The target is a phage gp6-like head-tail connector protein from Pseudomonadota.

Target sequence: MRLTEETVVPVASLPLDALKEHLRLGSGFALAADQDALLESHLRAAIAAIEGRVAKALVRRRFLLEMEVWRDADAQALPLAPVTSLVSVELVSPAGVASAVNPARYRLIQDQHRPRVAGTGAALPEPATGGGIRLLFEAGFSATWAGVPADLQQAVMLLAAEYYEFRHDPGTRGAGLPGAVESLIGRWRLIRVLGGGRR

Starting antibody Fv, with each chain numbered sequentially: VH: QVQLVQSGAEVRKPGASVKVSCKASGDPYGFIFTSWVRQAPGQGLEWMGGIFLFFGLVNYAQAFQGRVTITANESTSTAYMELSSLRSEDTAIYYCARNLRFHLYLAYWGAGTLVTVSS VL: DIQMTQSPSTLSASIGDRVTITCRASEGFEGELAWYQQKPGKAPKLLIYKADKLQSGAPSRFSGSGSGTDFTLTISSLQPDDFATYYCQQVDFYLSTFGGGTKLEIK

Structure prediction before any mutation:
């Protein structure tokens, strides 16, 4: 099972100006306008770290899931949430030829944490032995930053600021995510949905 | 060194509202989480709610939901707590407390604001 | 909501004693555990964070331990300055709760 980004978060959807304003206020130092590439890299790293921890896409974009077989042909779980649409399902022959599955054959089962793909009246069509599946879908809370949940927005901003502060001495920051970031993202994690204490 | 300066003591009648301020100085970092904690005479500490000053992201303890409003002005590093529909049991010292940068532990505390509710 | 139960509510001890204060959560929680010291007429002071990390400037005779739902604050050799009230806190943005406190008194 392999997940790849087919589209990236556009620069216009990154809260770059908000981060610059916060860093200037927090540091008391005027932030040079030509640091945009550095701050963008910190924002993208923070988004990736948080998305990986919560199994959520923050900004809506397109993803490709490649599989050799359905792990559950009755209801295949998707590795990201929230899913906004299924763009296509393709079966790939052993020779590498992709053929589209008729959209009437499958449906999206919405769930905040575990969206799934299911067959409509029959199980999902199986690929030939030695072939595979290509599942193209869109996931994310919103096309714009403002539509990302406020706690996840705050978590990204805090983490990007920590990356910036420790950019010259990354060994002095603590291991893992900062406590404030962990607290803000905790309710979005699948492990939290299963219950019990966390460390 | 972070210093939290709270507004002065207040006296109110039942049914009124009170607004307490908390201004931070000496903090060069803008991602500040401020909690409000109260302590009635002879009682323990009670968390009322907290706010991140940057986005104004706020949460309230269930016991105060609907009566408390916490706001902030990031440019002045000032947080505010307003408690409405006051009762005599709201007589307490109200503390603001702030985190250490990227943590939620209350590393810095104001001296407290005494709010007295009496008829 | 998570309830934090401290025990004992009052503890009498002599200078030089080893003192242990406990804090129990009613269920597991996502946040982290902190300990505070408060003297009469003063604001609380952070003493321990992340259950077992000593805050800068706090005396090394203080230590914290525990995980899950059970946490302990230990003073290895009680000093005159340690007679105070101690609070635990489950620290989380969505659900933050103090324990009821433990008043440590001179015997």
């Amino acid at each position: 099972m392999r997940l790849t980004e087919e589209t990236v978060v556009p620069v216009a959807s990154l809260p770059l100006d908000a981060l610059k304003e916060h860093l200037r206020l927090g540091s008391g130092f005027a932030l040079a306008a030509d640091q945009d590439a550095l701050l963008e890299s910190h924002l993208r790293a923070a988004i990736a770290a948080i998305e990986g921890r919560v199994a959520k896409a923050l900004v809506r974009r397109r993803f490709l899931l490649e599989m050799e077989v359905w792990r559950d042909a009755d209801a295949q779980a998707l590795p990201l949430a929230p899913v906004t649409s299924l763009v296509s399902v393709e079966l790939v022959s052993p020779a590498g030829v992709a053929s589209a599955v008729n959209p009437a054959r499958y449906r999206l089962i919405q769930d905040q944490h575990r969206p799934r793909v299911a067959g409509t009246g029959a199980a999902l069509p199986e690929p030939a032995t030695g072939g595979g599946i290509r599942l193209l879908f869109e996931a994310g809370f919103s096309a714009t930053w403002a539509g990302v949940p406020a706690d996840l927005q705050q978590a990204v901003m805090l983490l990007a600021a920590e990356y910036y502060e420790f950019r010259h001495d990354p060994g002095t920051r603590g291991a893992g995510l900062p406590g404030a970031v962990e607290s803000l993202i905790g309710r979005w994690r699948l492990i939290r949905v299963l219950g019990g204490g966390r460390r | 060194q972070v210093q939290l300066v709270q507004s002065g003591a207040e006296v109110r009648k039942p049914g009124a509202s009170v607004k307490v301020s908390c201004k931070a100085s000496g903090d060069p970092y803008g991602f500040i989480f401020t909690s409000w904690v109260r302590q009635a005479p002879g009682q323990g500490l009670e968390w009322m709610g907290g706010i991140f000053l940057f986005f104004g992201l706020v949460n309230y303890a269930q016991a105060f939901q609907g009566r408390v409003t916490i706001t902030a002005n990031e440019s002045t590093s000032t947080a505010y707590m307003e408690l409405s529909s006051l009762r005599s049991e709201d007589t307490a010292i109200y503390y603001c407390a702030r985190n250490l940068r990227f943590h939620l532990y209350l590393a810095y505390w104001g001296a407290g604001t005494l709010v007295t509710v009496s008829s | 909501d998570i309830q934090m139960t401290q025990s004992p509510s009052t503890l009498s001890a002599s200078i030089g004693d080893r003192v242990t204060i406990t804090c129990r959560a009613s269920e597991g929680f996502e946040g982290e555990l902190a300990w505070y010291q408060q003297k009469p007429g003063k604001a609380p002071k952070l003493l321990i964070y992340k259950a077992d990390k000593l805050q800068s400037g706090a005396p090394s005779r203080f230590s914290g331990s525990g995980s899950g739902t059970d946490f302990t604050l230990t003073i290895s050799s009680l000093q005159p300055d340690d007679f105070a009230t101690y609070y635990c806190q489950q620290v989380d943005f969505y659900l933050s709760t103090f324990g009821g406190g433990t008043k440590l008194e001179i015997k």

Nothing here comes from a binding measurement; all structures and effects are predicted.

The heavy F52W plus light E30D variant is built from the starting design, and it is predicted to be a far weaker binder. Heavy F52, in CDR-H2, rests against target Q154, L158 and L184, while light E30 only skims an arginine-rich stretch. The variant has no reliable pose to inspect, but tryptophan may be too bulky here.

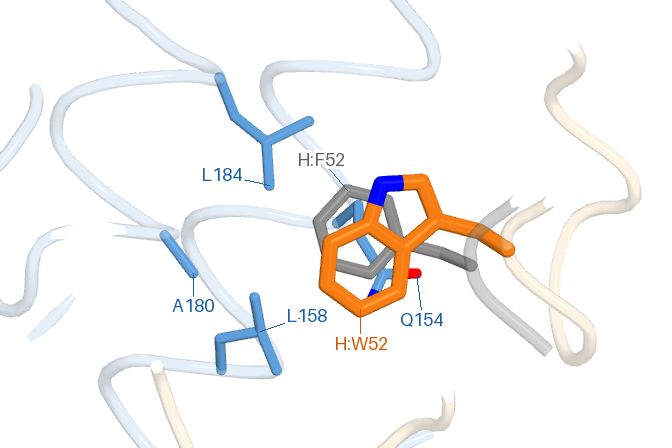
Heavy F52W near target Q154, L158 and L184, with the old side chain gray, the new one orange and target residues blue. These views use one predicted model apiece and draw its polar contacts as dashes; some don't hold up in repeat predictions, and the text doesn't count them.

Introduced together, heavy G30S and light D92L lower the predicted affinity. Heavy position 30 grazes target H22 either way. Light D92, in CDR-L3, hydrogen-bonds to target S183, which a leucine side chain cannot do. That lost bond is a plausible cause, and packing also slips at heavy L57 and light Y94.

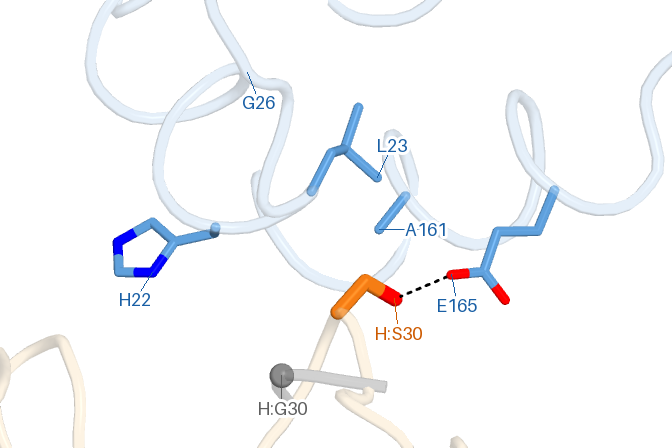
Heavy G30S near target H22, G26 and E165.

Against the starting design, heavy F54I with light Y94K likely loses on binding, by a wide margin. Heavy F54 lies against target H22, and light Y94 hydrogen-bonds to target D151 while packing on D151, L184 and R187. No dependable pose emerges, though giving up both aromatic rings probably costs a good deal of packing.

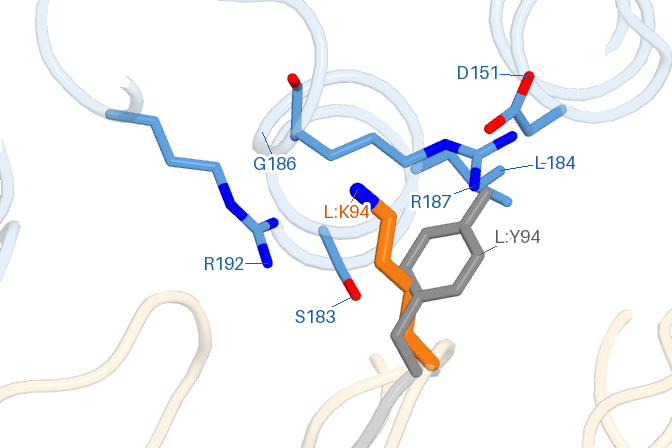
Light Y94K laid onto the earlier design's pose, near target D151, L184 and R187.

Here's what heavy F52M and light F93Y do in the model: they sharply lower affinity. Both phenylalanines touch target L184, and light F93 also bonds to target S183 through its backbone. The variant cannot be placed with confidence. Flexible methionine may fill the hydrophobic site less well than a ring, though the added tyrosine hydroxyl could also matter.

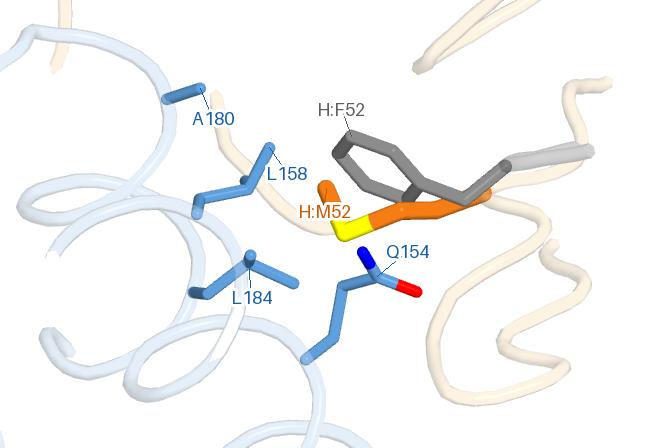
Heavy F52M laid onto the earlier design's pose, near target Q154, L158 and L184.

After heavy H103E and light G31T, predicted binding improves. In CDR-H3, heavy H103 only brushes target G179 and A180, whereas glutamate hydrogen-bonds to the G179 backbone. A carboxylate suits an exposed backbone NH, and light position 31 makes no lasting contact either way, so the new bond is the likelier explanation. With both changes kept, this becomes the current lead.

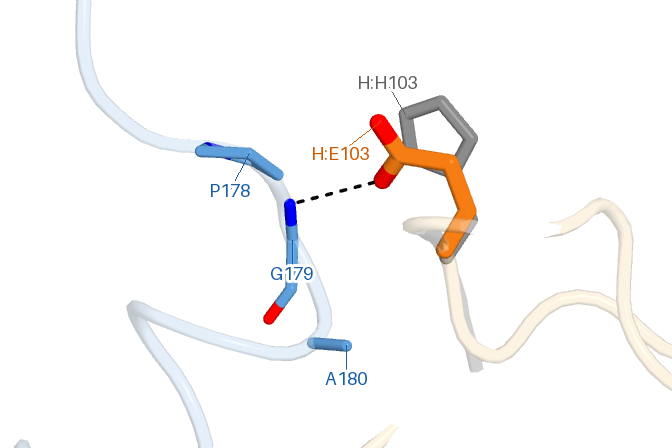
Heavy H103E beside target P178, G179 and A180.

With heavy F31G and heavy L57S, expected affinity is much worse than the current lead's. Heavy F31 sits against target H22, M157, L158 and A161, and heavy L57 against target A150, D151 and Q154. Neither small replacement keeps a steady contact. The binder shifts, gaining some packing on target L158 and F166 but pulling heavy F52 off Q154 and L184. The two changes' shares can't be separated.

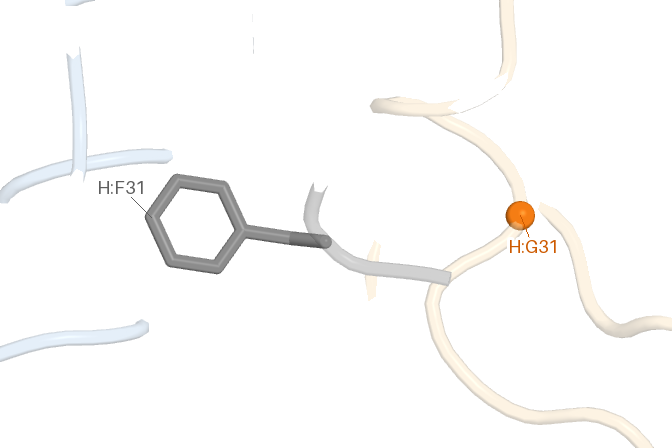
Heavy F31G, with the old binder laid onto the new pose and no target residue close enough to draw.

The heavy L57S plus light F93V variant, built from the current lead, is modelled as the weaker binder. Light V93 keeps the backbone bond to target S183 and the packing on L184. Heavy S57 again loses touch, and the pose again shifts heavy F52 off target Q154 and L184. That repeat suggests heavy L57 helps seat CDR-H2.

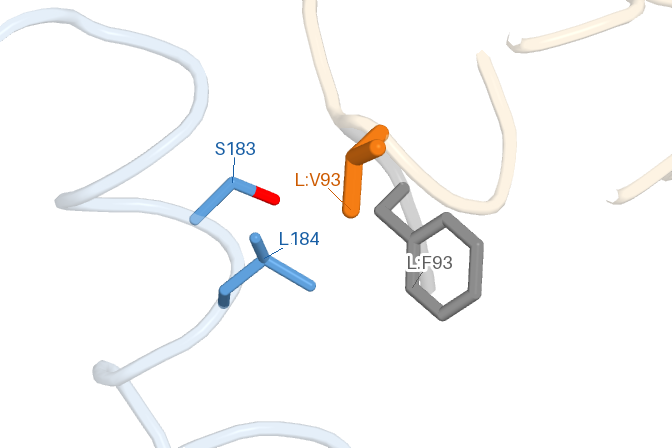
Light F93V beside target S183 and L184.

Introducing heavy P28I and light Y94T badly compromises predicted affinity. Heavy I28 gains only a glancing touch on target L25 and G26. Light T94 merely grazes target S183, giving up tyrosine's hydrogen bond and packing, and heavy F52 leaves target L158. Threonine has a hydroxyl too, but is probably too short to bring it to target D151.

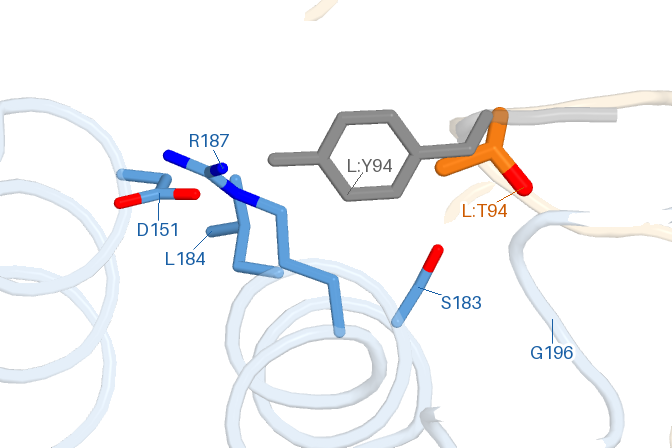
Light Y94T near target D151, S183, L184 and R187.

Against the current lead, heavy F31I with light Y94D likely loses heavily on binding. Isoleucine keeps heavy position 31 hydrophobic, but aspartate removes the light Y94 ring and would put negative charge near target D151. With no trustworthy pose, repulsion is only a guess, and the missing tyrosine may be enough.

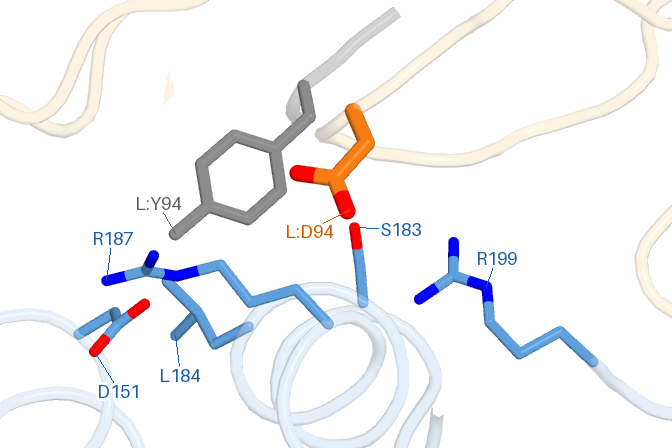
Light Y94D near target D151, L184 and R187.

Heavy F31E and heavy F55L together raise the computed affinity. Heavy E31 gives up all of phenylalanine's packing, and heavy L55 keeps target Q153 and Q154 but loses M157. Heavy framework residue E74 also ends up near the like-charged target E21. These contacts don't explain the gain, though they suggest the ring at heavy 31 is dispensable. Both changes go into the current lead.

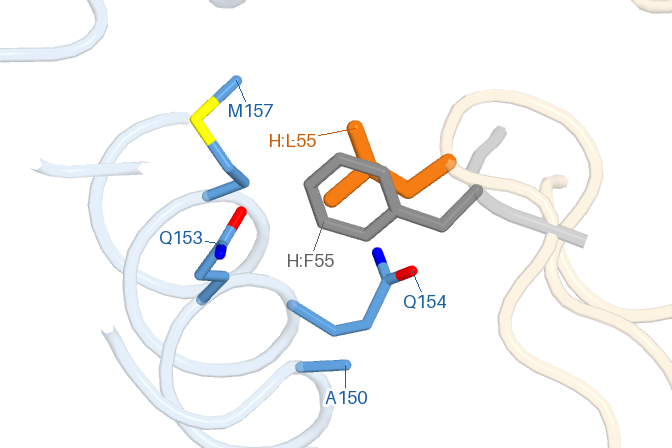
Heavy F55L near target Q153, Q154 and M157.

After heavy L104F and light Y94G, modelled binding deteriorates greatly. Heavy L104 packs on target A180, where a phenyl ring might crowd the fit, and glycine leaves no side chain to meet target D151 or R187. No convincing pose results, so either change could be responsible.

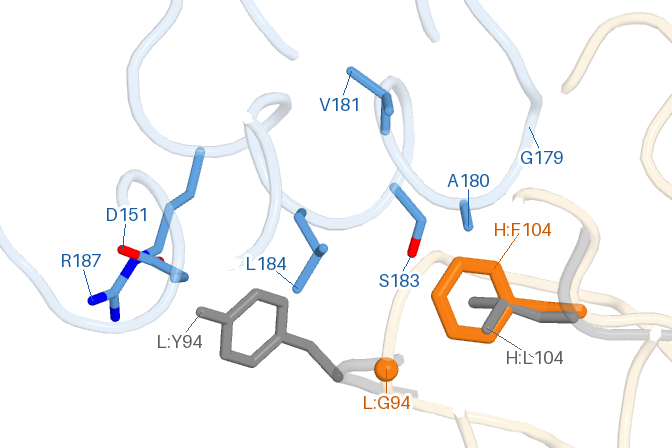
Light Y94G and heavy L104F laid onto the earlier design's pose, near target D151, A180 and R187.

With heavy L55F and heavy L57S, predicted affinity is far worse. The restored heavy F55 touches target H22, Q154 and M157, heavy S57 hydrogen-bonds to target Q154, and light E30 gains a salt bridge to target R189. However, leucine's packing is gone, heavy F54 leaves target M157, and light Y94 stops packing on target D151. The new polar contacts apparently don't make up for this.

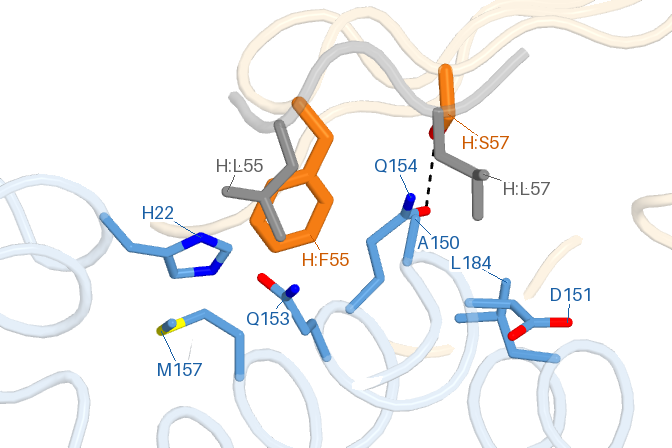
Heavy L55F and L57S near target H22, D151, Q154 and M157.

The heavy I32W plus light F93M variant is expected to bind much more weakly than the current lead. Heavy I32 packs on target H22, but the larger tryptophan finds no stable contact. Light M93 keeps the backbone bond to target S183 and packs on A180, S183 and L184. The pose shifts and heavy F52 again leaves target Q154 and L184, perhaps because tryptophan doesn't fit.

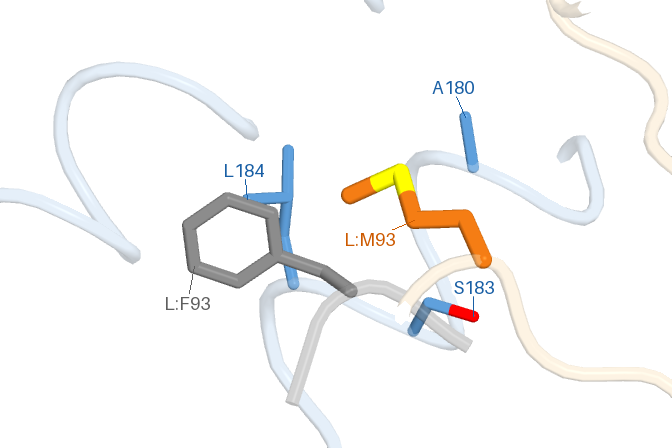
Light F93M beside target A180, S183 and L184.

Introduced into the current lead, heavy E103N and light D92H severely reduce predicted affinity. They replace the carboxylates that hydrogen-bond to target G179 and S183, respectively. The variant has no credible pose, but asparagine's shorter reach and histidine's different shape could each disrupt a bond.

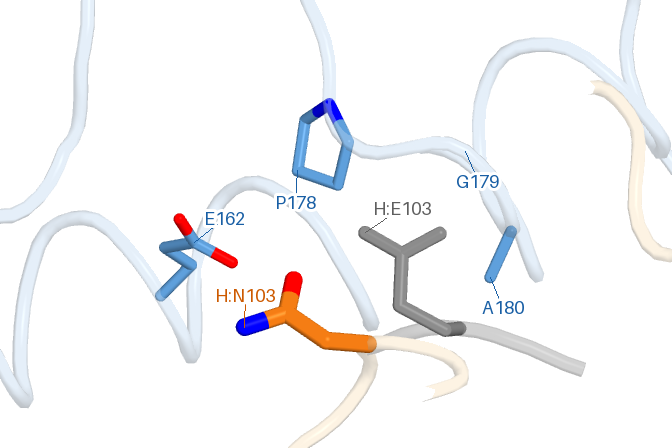
Heavy E103N near target P178, G179 and A180.

The best design overall carries heavy F31E, F55L and H103E with light G31T. It is predicted to bind far better than the starting design, with moderate confidence in the interface.

Final sequence: VH: QVQLVQSGAEVRKPGASVKVSCKASGDPYGEIFTSWVRQAPGQGLEWMGGIFLFLGLVNYAQAFQGRVTITANESTSTAYMELSSLRSEDTAIYYCARNLRFELYLAYWGAGTLVTVSS VL: DIQMTQSPSTLSASIGDRVTITCRASEGFETELAWYQQKPGKAPKLLIYKADKLQSGAPSRFSGSGSGTDFTLTISSLQPDDFATYYCQQVDFYLSTFGGGTKLEIK

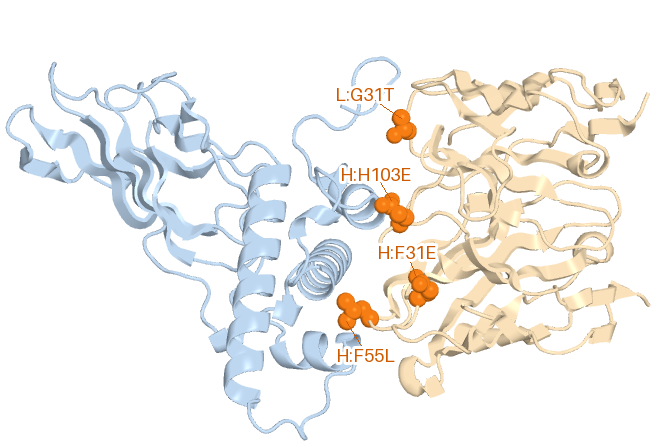
The whole final complex, with the target pale blue, the binder pale orange and side chains that differ from the start as orange spheres.

Since every change came paired, preferences at single positions are inferences. The predictions favor hydrophobic packing from CDR-H2 on the target's helices: phenylalanine at heavy 52 against target Q154, L158 and L184, phenylalanine at heavy 54 against target H22 and M157, and leucine at heavy 55 and 57 around target Q154. Heavy I32 adds packing on target H22, while heavy 31 needn't be hydrophobic.

In CDR-L3, they favor tyrosine at light 94 to reach target D151 and R187, aspartate at light 92 for target S183, and phenylalanine at light 93 against target L184. In CDR-H3, they favor glutamate at heavy 103 for the target G179 backbone and leucine at heavy 104 against target A180. Heavy R101 forms a salt bridge with target E165 and heavy F102 packs on target A161, E162, E165 and P178, though neither was varied.

The changes to avoid, on these predictions, are replacing light Y94 or heavy F52, shrinking heavy L57 to serine, removing the carboxylates at light 92 and heavy 103, and adding bulk at heavy 32 or 104.